# Reshaping a minibinder against SsrA-binding protein

The target is SsrA-binding protein from the Patescibacteria group, which helps rescue stalled bacterial ribosomes. Its binding site combines strands, loops and short stretches of helix, with hydrophobic patches bordered by positive charges.

Target sequence: MTEYIRNKRVSFDFEILETYEAGVVLFGHEVKALRAGKASLNGAYVVIRGGEAWLLGASISPYQVANTPKSYDPERTRKLLLKPKELAELEQKGEQQGLTIVAIKWYNSGRHIKLQIALARGKKKADKREKLKERDTKRDIQRILKSQ

Starting 68-residue minibinder: GMTLLELYEKAKELAAELYGIDPRYYYLFWYDPETGEFEIDAYDDDDNPALTEEDRQRIIAALREAAQ

Structure prediction before any mutation:
Amino acid sequence: MTEYIRNKRVSFDFEILETYEAGVVLFGHEVKALRAGKASLNGAYVVIRGGEAWLLGASISPYQVANTPKSYDPERTRKLLLKPKELAELEQKGEQQGLTIVAIKWYNSGRHIKLQIALARGKKKADKREKLKERDTKRDIQRILKSQ
Amino acid sequence: GMTLLELYEKAKELAAELYGIDPRYYYLFWYDPETGEFEIDAYDDDDNPALTEEDRQRIIAALREAAQ
Repeated sequence: MTEYIRNKRVSFDFEILETYEAGVVLFGHEVKALRAGKASLNGAYVVIRGGEAWLLGASISPYQVANTPKSYDPERTRKLLLKPKELAELEQKGEQQGLTIVAIKWYNSGRHIKLQIALARGKKKADKREKLKERDTKRDIQRILKSQ
Repeated sequence: GMTLLELYEKAKELAAELYGIDPRYYYLFWYDPETGEFEIDAYDDDDNPALTEEDRQRIIAALREAAQ
């Protein structure tokens, strides 16, 4: 497996409890950008609502600006693809106090790129800020998706 | 035109309609609007591939029509 991008800050801010392997619904130009290392997971997090998982705050830069739609938002909200049992487990555990779902790394799996995500516990003040962002996003996810 | 998410949902619908694939199976998907290229895979609860290469290509062809 080839790792393309790693969230360098997550191990500093969080204790990783359990990891999961997610597919992601991507544009082809995003796949090319990820393979070229043109992305960042700094500050990225996952929200689960209605049995669906969403990646927020992850940046994927245009691979080639001329070949990327001008309306493209590098930080667009992205749908994560998980097995039904994993979704149910993450939804249940992710609602526990002090826990959040963070993004660890982008990596290659066959003809698809996957994202490693994790159930994590904040070490200090980072947990409080992430929970505030997660709460606001869960409340407004449908509005955010329509704006992208 | 259909959004990326609408195309993903269409892909699951086609898999179910054409080949009886459970829409709750594990799917992988991407779409390149520049080239019109799609990639899709599906796996059952035991991690076995649920689509043959022939089935996958037929779904991709139908998705290209839907994307126009």

The binder's first helix and first strand lie against target V25, L26 and F27, with target W54, K79 and L81 on one side and target R111 and H112 on the other. All structures and binding effects here are computed by a prediction model, not measured in a laboratory.

Each mutant is built from, and compared with, the template, meaning the best design so far. Swaps are always in the binder, and target residues are labelled as such.

## 1. Y19→A and R24→N

With Y19→A and R24→N, the mutant is predicted to bind better and becomes the template. Position 19, in the first helix, has no stable target contact before or after, and loop position 24 only grazes target P84 either way. Binder L28 loses its contact with target K114. These contacts do not explain the gain.

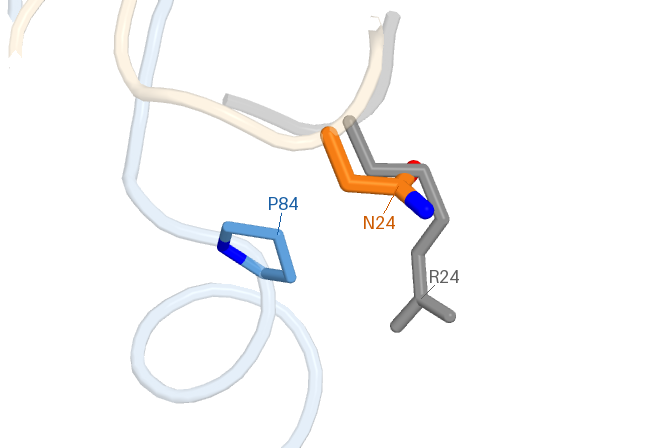
R24→N beside target P84, with the old side chain gray, the new one orange and target residues blue. These views use one predicted model apiece and draw its polar contacts as dashes; the discussion ignores those that don't recur across predictions.

## 2. L5→E and I40→N

Combining L5→E with I40→N brings a large predicted loss. In the template, helix residue L5 rests against target W54 and K79, while I40, in the second strand, brushes target R111 and H112. The mutant cannot be placed reliably. Charging a hydrophobic contact is a plausible cause, though a polar residue at 40 might also disturb the fold.

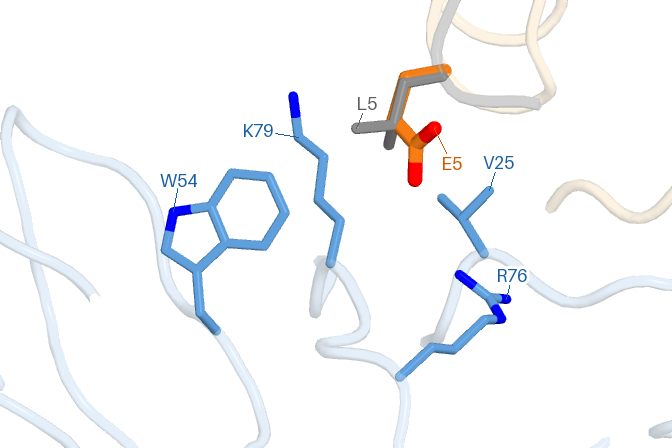
L5→E with target V25, W54, R76 and K79.

## 3. E39→G and R64→Q

After E39→G and R64→Q, the modelled interface improves, and both swaps carry forward. E39, in the second strand, formed a salt bridge with target R111; glycine merely skims target H112. Binder W30 also loses its hydrogen bond to the backbone of target R111. Position 64, in the second helix, has no lasting contact either way, leaving the gain unexplained.

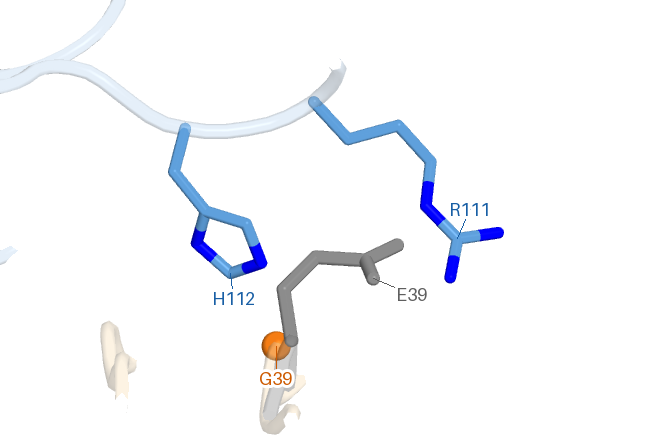
E39→G near target R111 and H112.

## 4. L5→Q and D47→E

The mutant carrying L5→Q and D47→E is predicted to bind far more weakly. No dependable pose emerges. The swaps alter both the leucine against target W54 and K79 and the loop aspartate paired with target K83. Glutamine is uncharged, so lost hydrophobic packing could explain both position 5 results, although neither swap is tested alone.

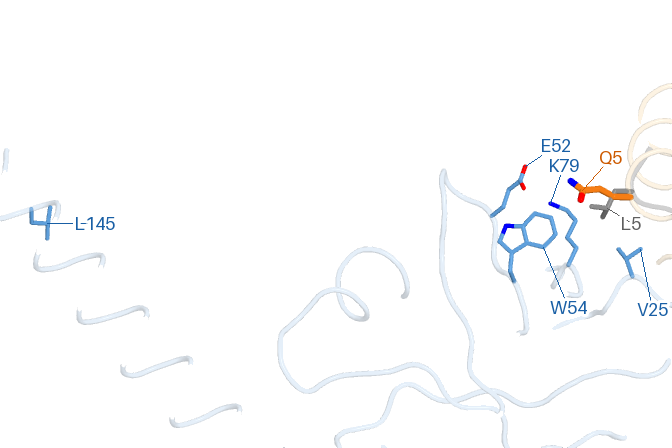
L5→Q with target V25, W54 and K79.

## 5. L4→V and N24→D

Together, L4→V and N24→D are predicted to be strongly deleterious. Helix residue L4 normally nestles against target V25, L26 and F27, while N24 sits at the edge by target P84. The mutant's placement is uncertain. Shorter valine may fill the hydrophobic patch poorly, but the new charge at 24 could contribute.

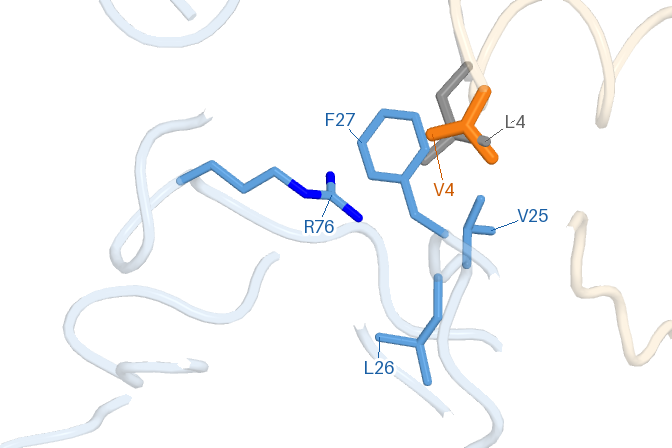
L4→V with target V25, L26 and F27.

## 6. L4→E and L28→Y

With L4→E and L28→Y, the modelled interface deteriorates sharply. The template's leucines meet target V25 to F27 and target H112, respectively, whereas the mutant finds no convincing position. Glutamate would bring charge to a nonpolar patch, and tyrosine may be too bulky for its place on the first strand.

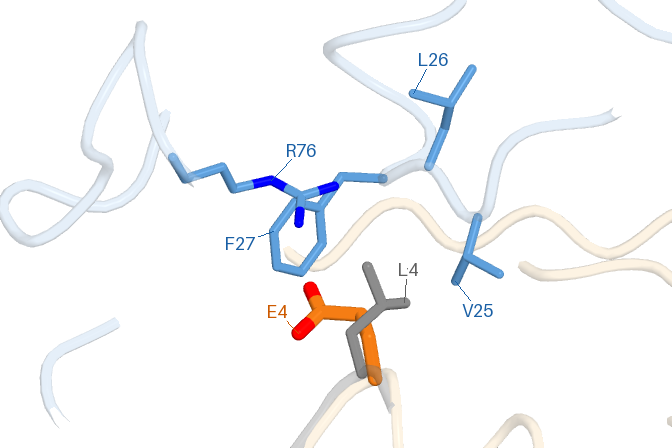
L4→E, laid onto the template's pose, with target V25, L26 and F27.

## 7. L4→I and F29→N

Pairing L4→I with F29→N yields a mutant predicted to bind much worse. Both original residues touch target V25, one from the helix and one from the strand; the new contacts cannot be assigned with confidence. Isoleucine changes the branching and asparagine removes an aromatic ring, so either could loosen this hydrophobic cluster.

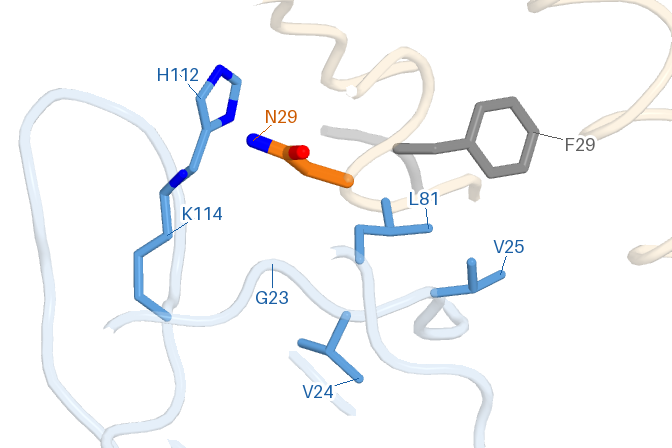
F29→N with target G23, V24, V25 and L81.

## 8. L28→N and E34→L

L28→N and E34→L produce a large predicted loss. Position 28 still meets target H112, and loop position 34 still meets target N67. Binder Y26 trades packing against target L82 for target G23, and binder F29 gains a backbone hydrogen bond with target L26. Little here explains the loss, though asparagine may cover the histidine ring less well than leucine.

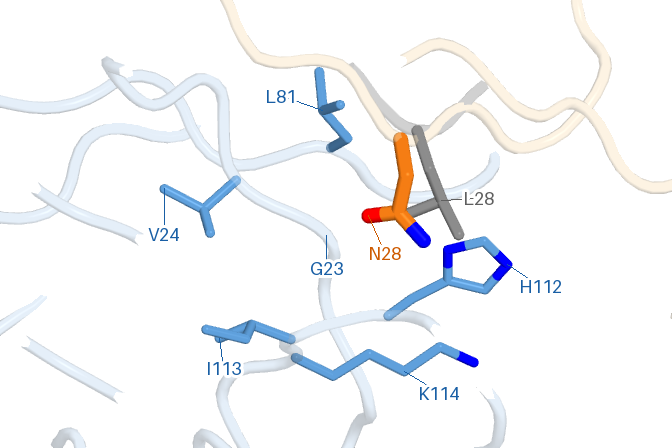
L28→N with target V24, H112 and K114.

## 9. L4→F and Y31→G

The swaps L4→F and Y31→G are predicted to be highly deleterious. In the template, L4 covers target V25 to F27, and strand residue Y31 forms backbone hydrogen bonds with target L26 and G28. The mutant has no trustworthy pose. Phenylalanine may crowd the patch, while glycine removes a side chain that may steady the strand.

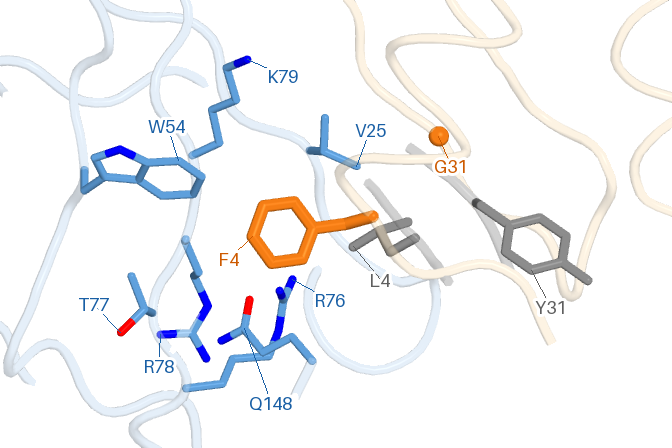
L4→F and Y31→G with target V25, W54, R76 and K79.

## 10. P33→F and E34→Y

When the loop receives P33→F and E34→Y, the design is predicted to bind far worse. Proline lay against target F27; phenylalanine instead reaches target H29, T68 and P69. Tyrosine keeps the contact with target N67. The new packing may not compensate for losing proline's rigidity and its fit against the aromatic ring, though tyrosine could share responsibility.

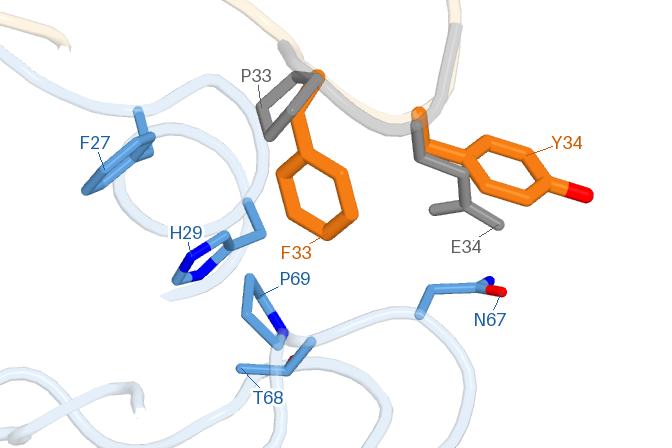
P33→F and E34→Y with target F27, H29, N67, T68 and P69.

## 11. A11→F and E34→H

With A11→F and E34→H, the mutant is predicted to bind more tightly and takes over as the template. Histidine keeps glutamate's packing against target N67 and adds a hydrogen bond to it, a plausible source of the gain. Position 11 makes no persistent target contact either way, but phenylalanine might support the first helix internally, so the credit cannot be separated.

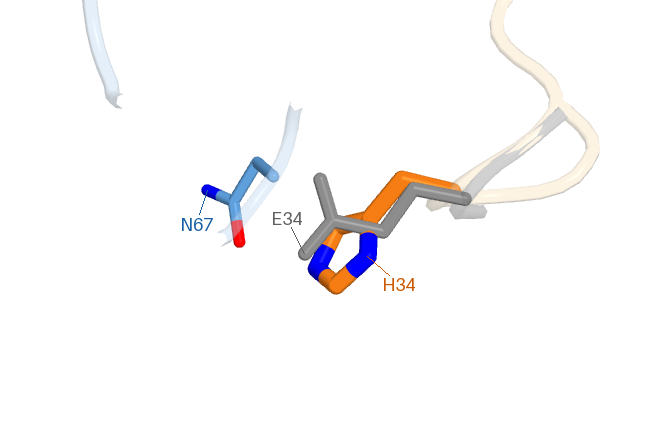
E34→H beside target N67.

## 12. L28→H and Y31→L

Introducing L28→H and Y31→L makes the modelled interface deteriorate severely. L28 had rested on target H112, and Y31 had bonded to the backbone of target L26 and G28; now the binder's position is unresolved. Leucine retains the necessary backbone groups, so altered side-chain packing at either position is a likelier cause.

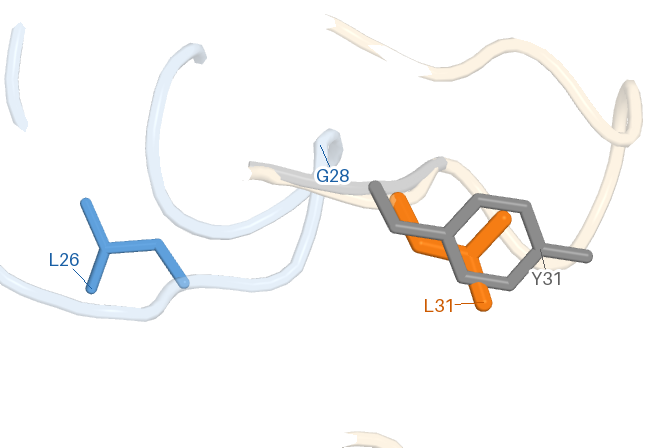
Y31→L with target L26 and G28.

## 13. Y31→F and E53→R

Y31→F with E53→R gives a predicted loss. Phenylalanine preserves the backbone bonds to target L26 and G28. E53, in the second helix, paired with target R111 in the starting design, but has no stable contact in this template, and neither does arginine. The contacts leave the cause open; the missing hydroxyl or added positive charge near a basic surface might matter.

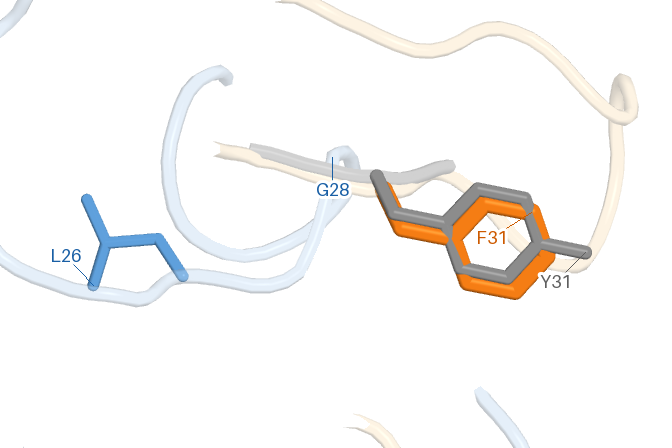
Y31→F with target L26 and G28.

## 14. Y8→V and E9→Y

The first-helix swaps Y8→V and E9→Y leave a mutant predicted to bind much more weakly. Y8 spanned target V25, K79 and L81, whereas E9 only brushed target K79. No reliable arrangement is found for the mutant. Valine probably cannot match tyrosine's reach, and it is also less suited to helices.

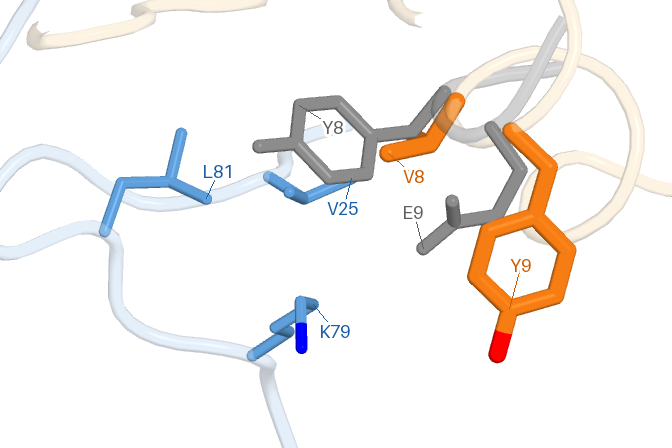
Y8→V and E9→Y, laid onto the template's pose, with target V25, K79 and L81.

## 15. L5→E and D41→E

Making L5→E alongside D41→E is predicted to be strongly deleterious. E5 still touches target W54 and gains a salt bridge with target R76, but leaves target K79. Lengthening strand residue D41 removes its salt bridge with target R111 and hydrogen bond to target H112. Binder E9 also approaches the like-charged target E52. These costs apparently outweigh the new salt bridge.

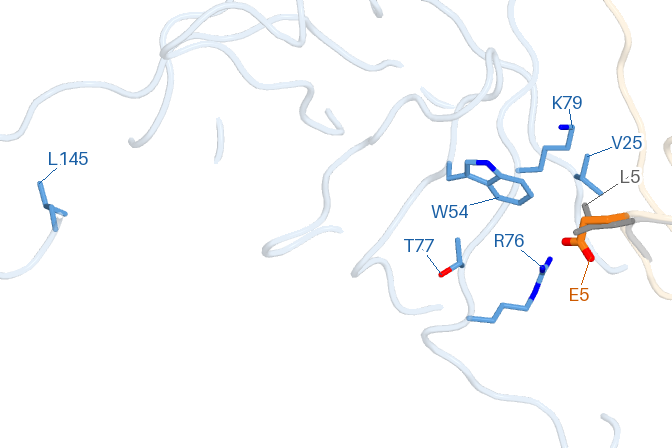
L5→E with target W54, R76 and K79.

## 16. Y27→L and I40→V

The mutant with Y27→L and I40→V is predicted to bind worse. Both strand positions are peripheral: 27 grazes target L81 before and after, while 40 keeps slight contact with target H112 but leaves target R111. Binder Y26 loses a hydrogen bond that the template makes to target K114. The smaller side chains may support their interface neighbours less well.

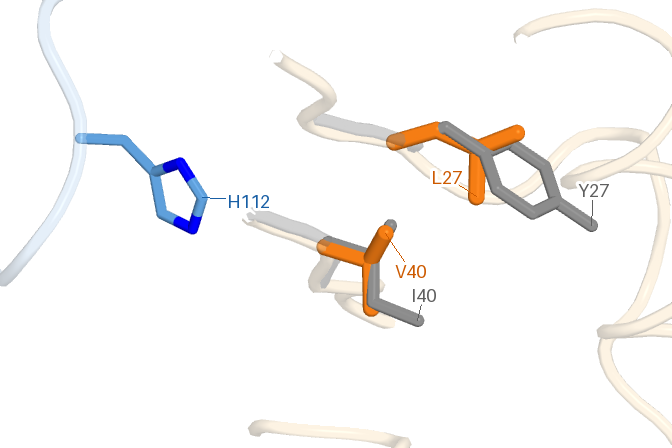
I40→V and Y27→L with target H112.

## 17. Y27→I and W30→E

Y27→I and W30→E cause a large predicted loss. Position 27 still skims target L81. Strand residue W30 covered target L26, G28 and V31, and had regained its hydrogen bond to the backbone of target R111. Of these, glutamate keeps only target V31, adding a hydrogen bond to target H112. Losing the broad ring probably matters, although binder Y26 also loses its bond to target K114 and binder E9 nears target E52.

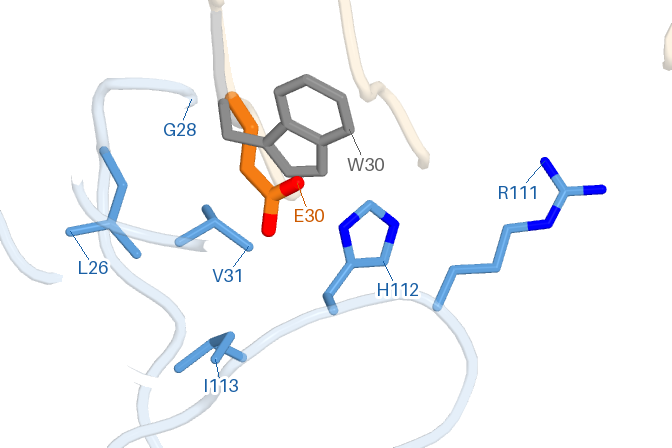
W30→E with target L26, G28, V31, R111 and H112.

## 18. D32→H and H34→Y

Following D32→H and H34→Y, the modelled interface deteriorates greatly. Position 32, ending the first strand, stays against target G28 but loses its salt bridge with target K32. Tyrosine spreads across target A66 to P69, yet lacks histidine's hydrogen bond to target N67. Broader packing seems a poor substitute for these polar interactions.

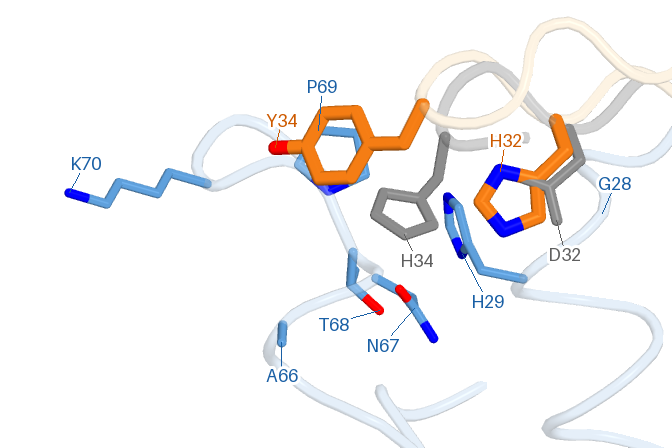
D32→H and H34→Y with target G28, A66, N67, T68 and P69.

## The resulting design

The best design is mutant 11, carrying A11→F, Y19→A, R24→N, E34→H, E39→G and R64→Q. It is predicted to bind far better than the starting design, and its interface is modelled with confidence.

Final sequence: GMTLLELYEKFKELAAELAGIDPNYYYLFWYDPHTGEFGIDAYDDDDNPALTEEDRQRIIAALQEAAQ

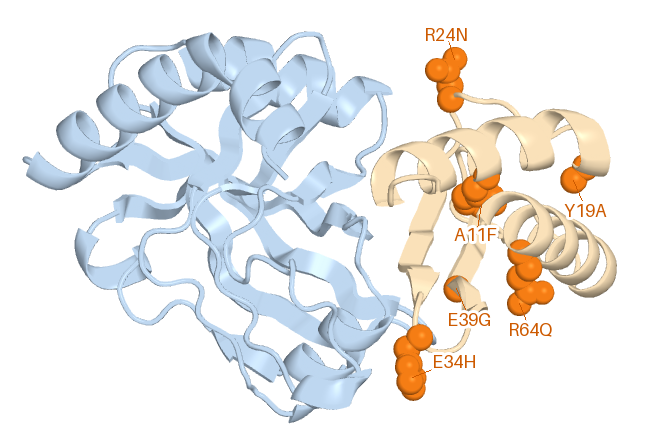
The final complex, with the target pale blue, the binder pale orange and side chains that differ from the start as orange spheres.

## What this target wants

The predictions favor a hydrophobic centre around target V25 to F27, W54 and L81. On the binder's helix, that means leucines at 4 and 5 and a large aromatic residue at 8. The strand and loop extend this surface with Y26, L28, F29, W30 and P33, while Y31 pairs its backbone with target L26 and G28.

Around that centre, they favor polar side chains of suitable reach: binder D32 for target K32, binder D41 for target R111 and H112, binder D47 for target K83, and binder H34 for target N67. Not every salt bridge appears necessary, since the one at binder position 39 disappears in an improved mutant.

The predictions argue against making the central residues polar, shrinking their aromatic rings, or exchanging well-placed hydrogen bonds for bulk. Even conservative swaps at binder positions 4, 31 and 41 accompany predicted losses. Because every mutant carries paired swaps, these preferences for individual positions remain inferences.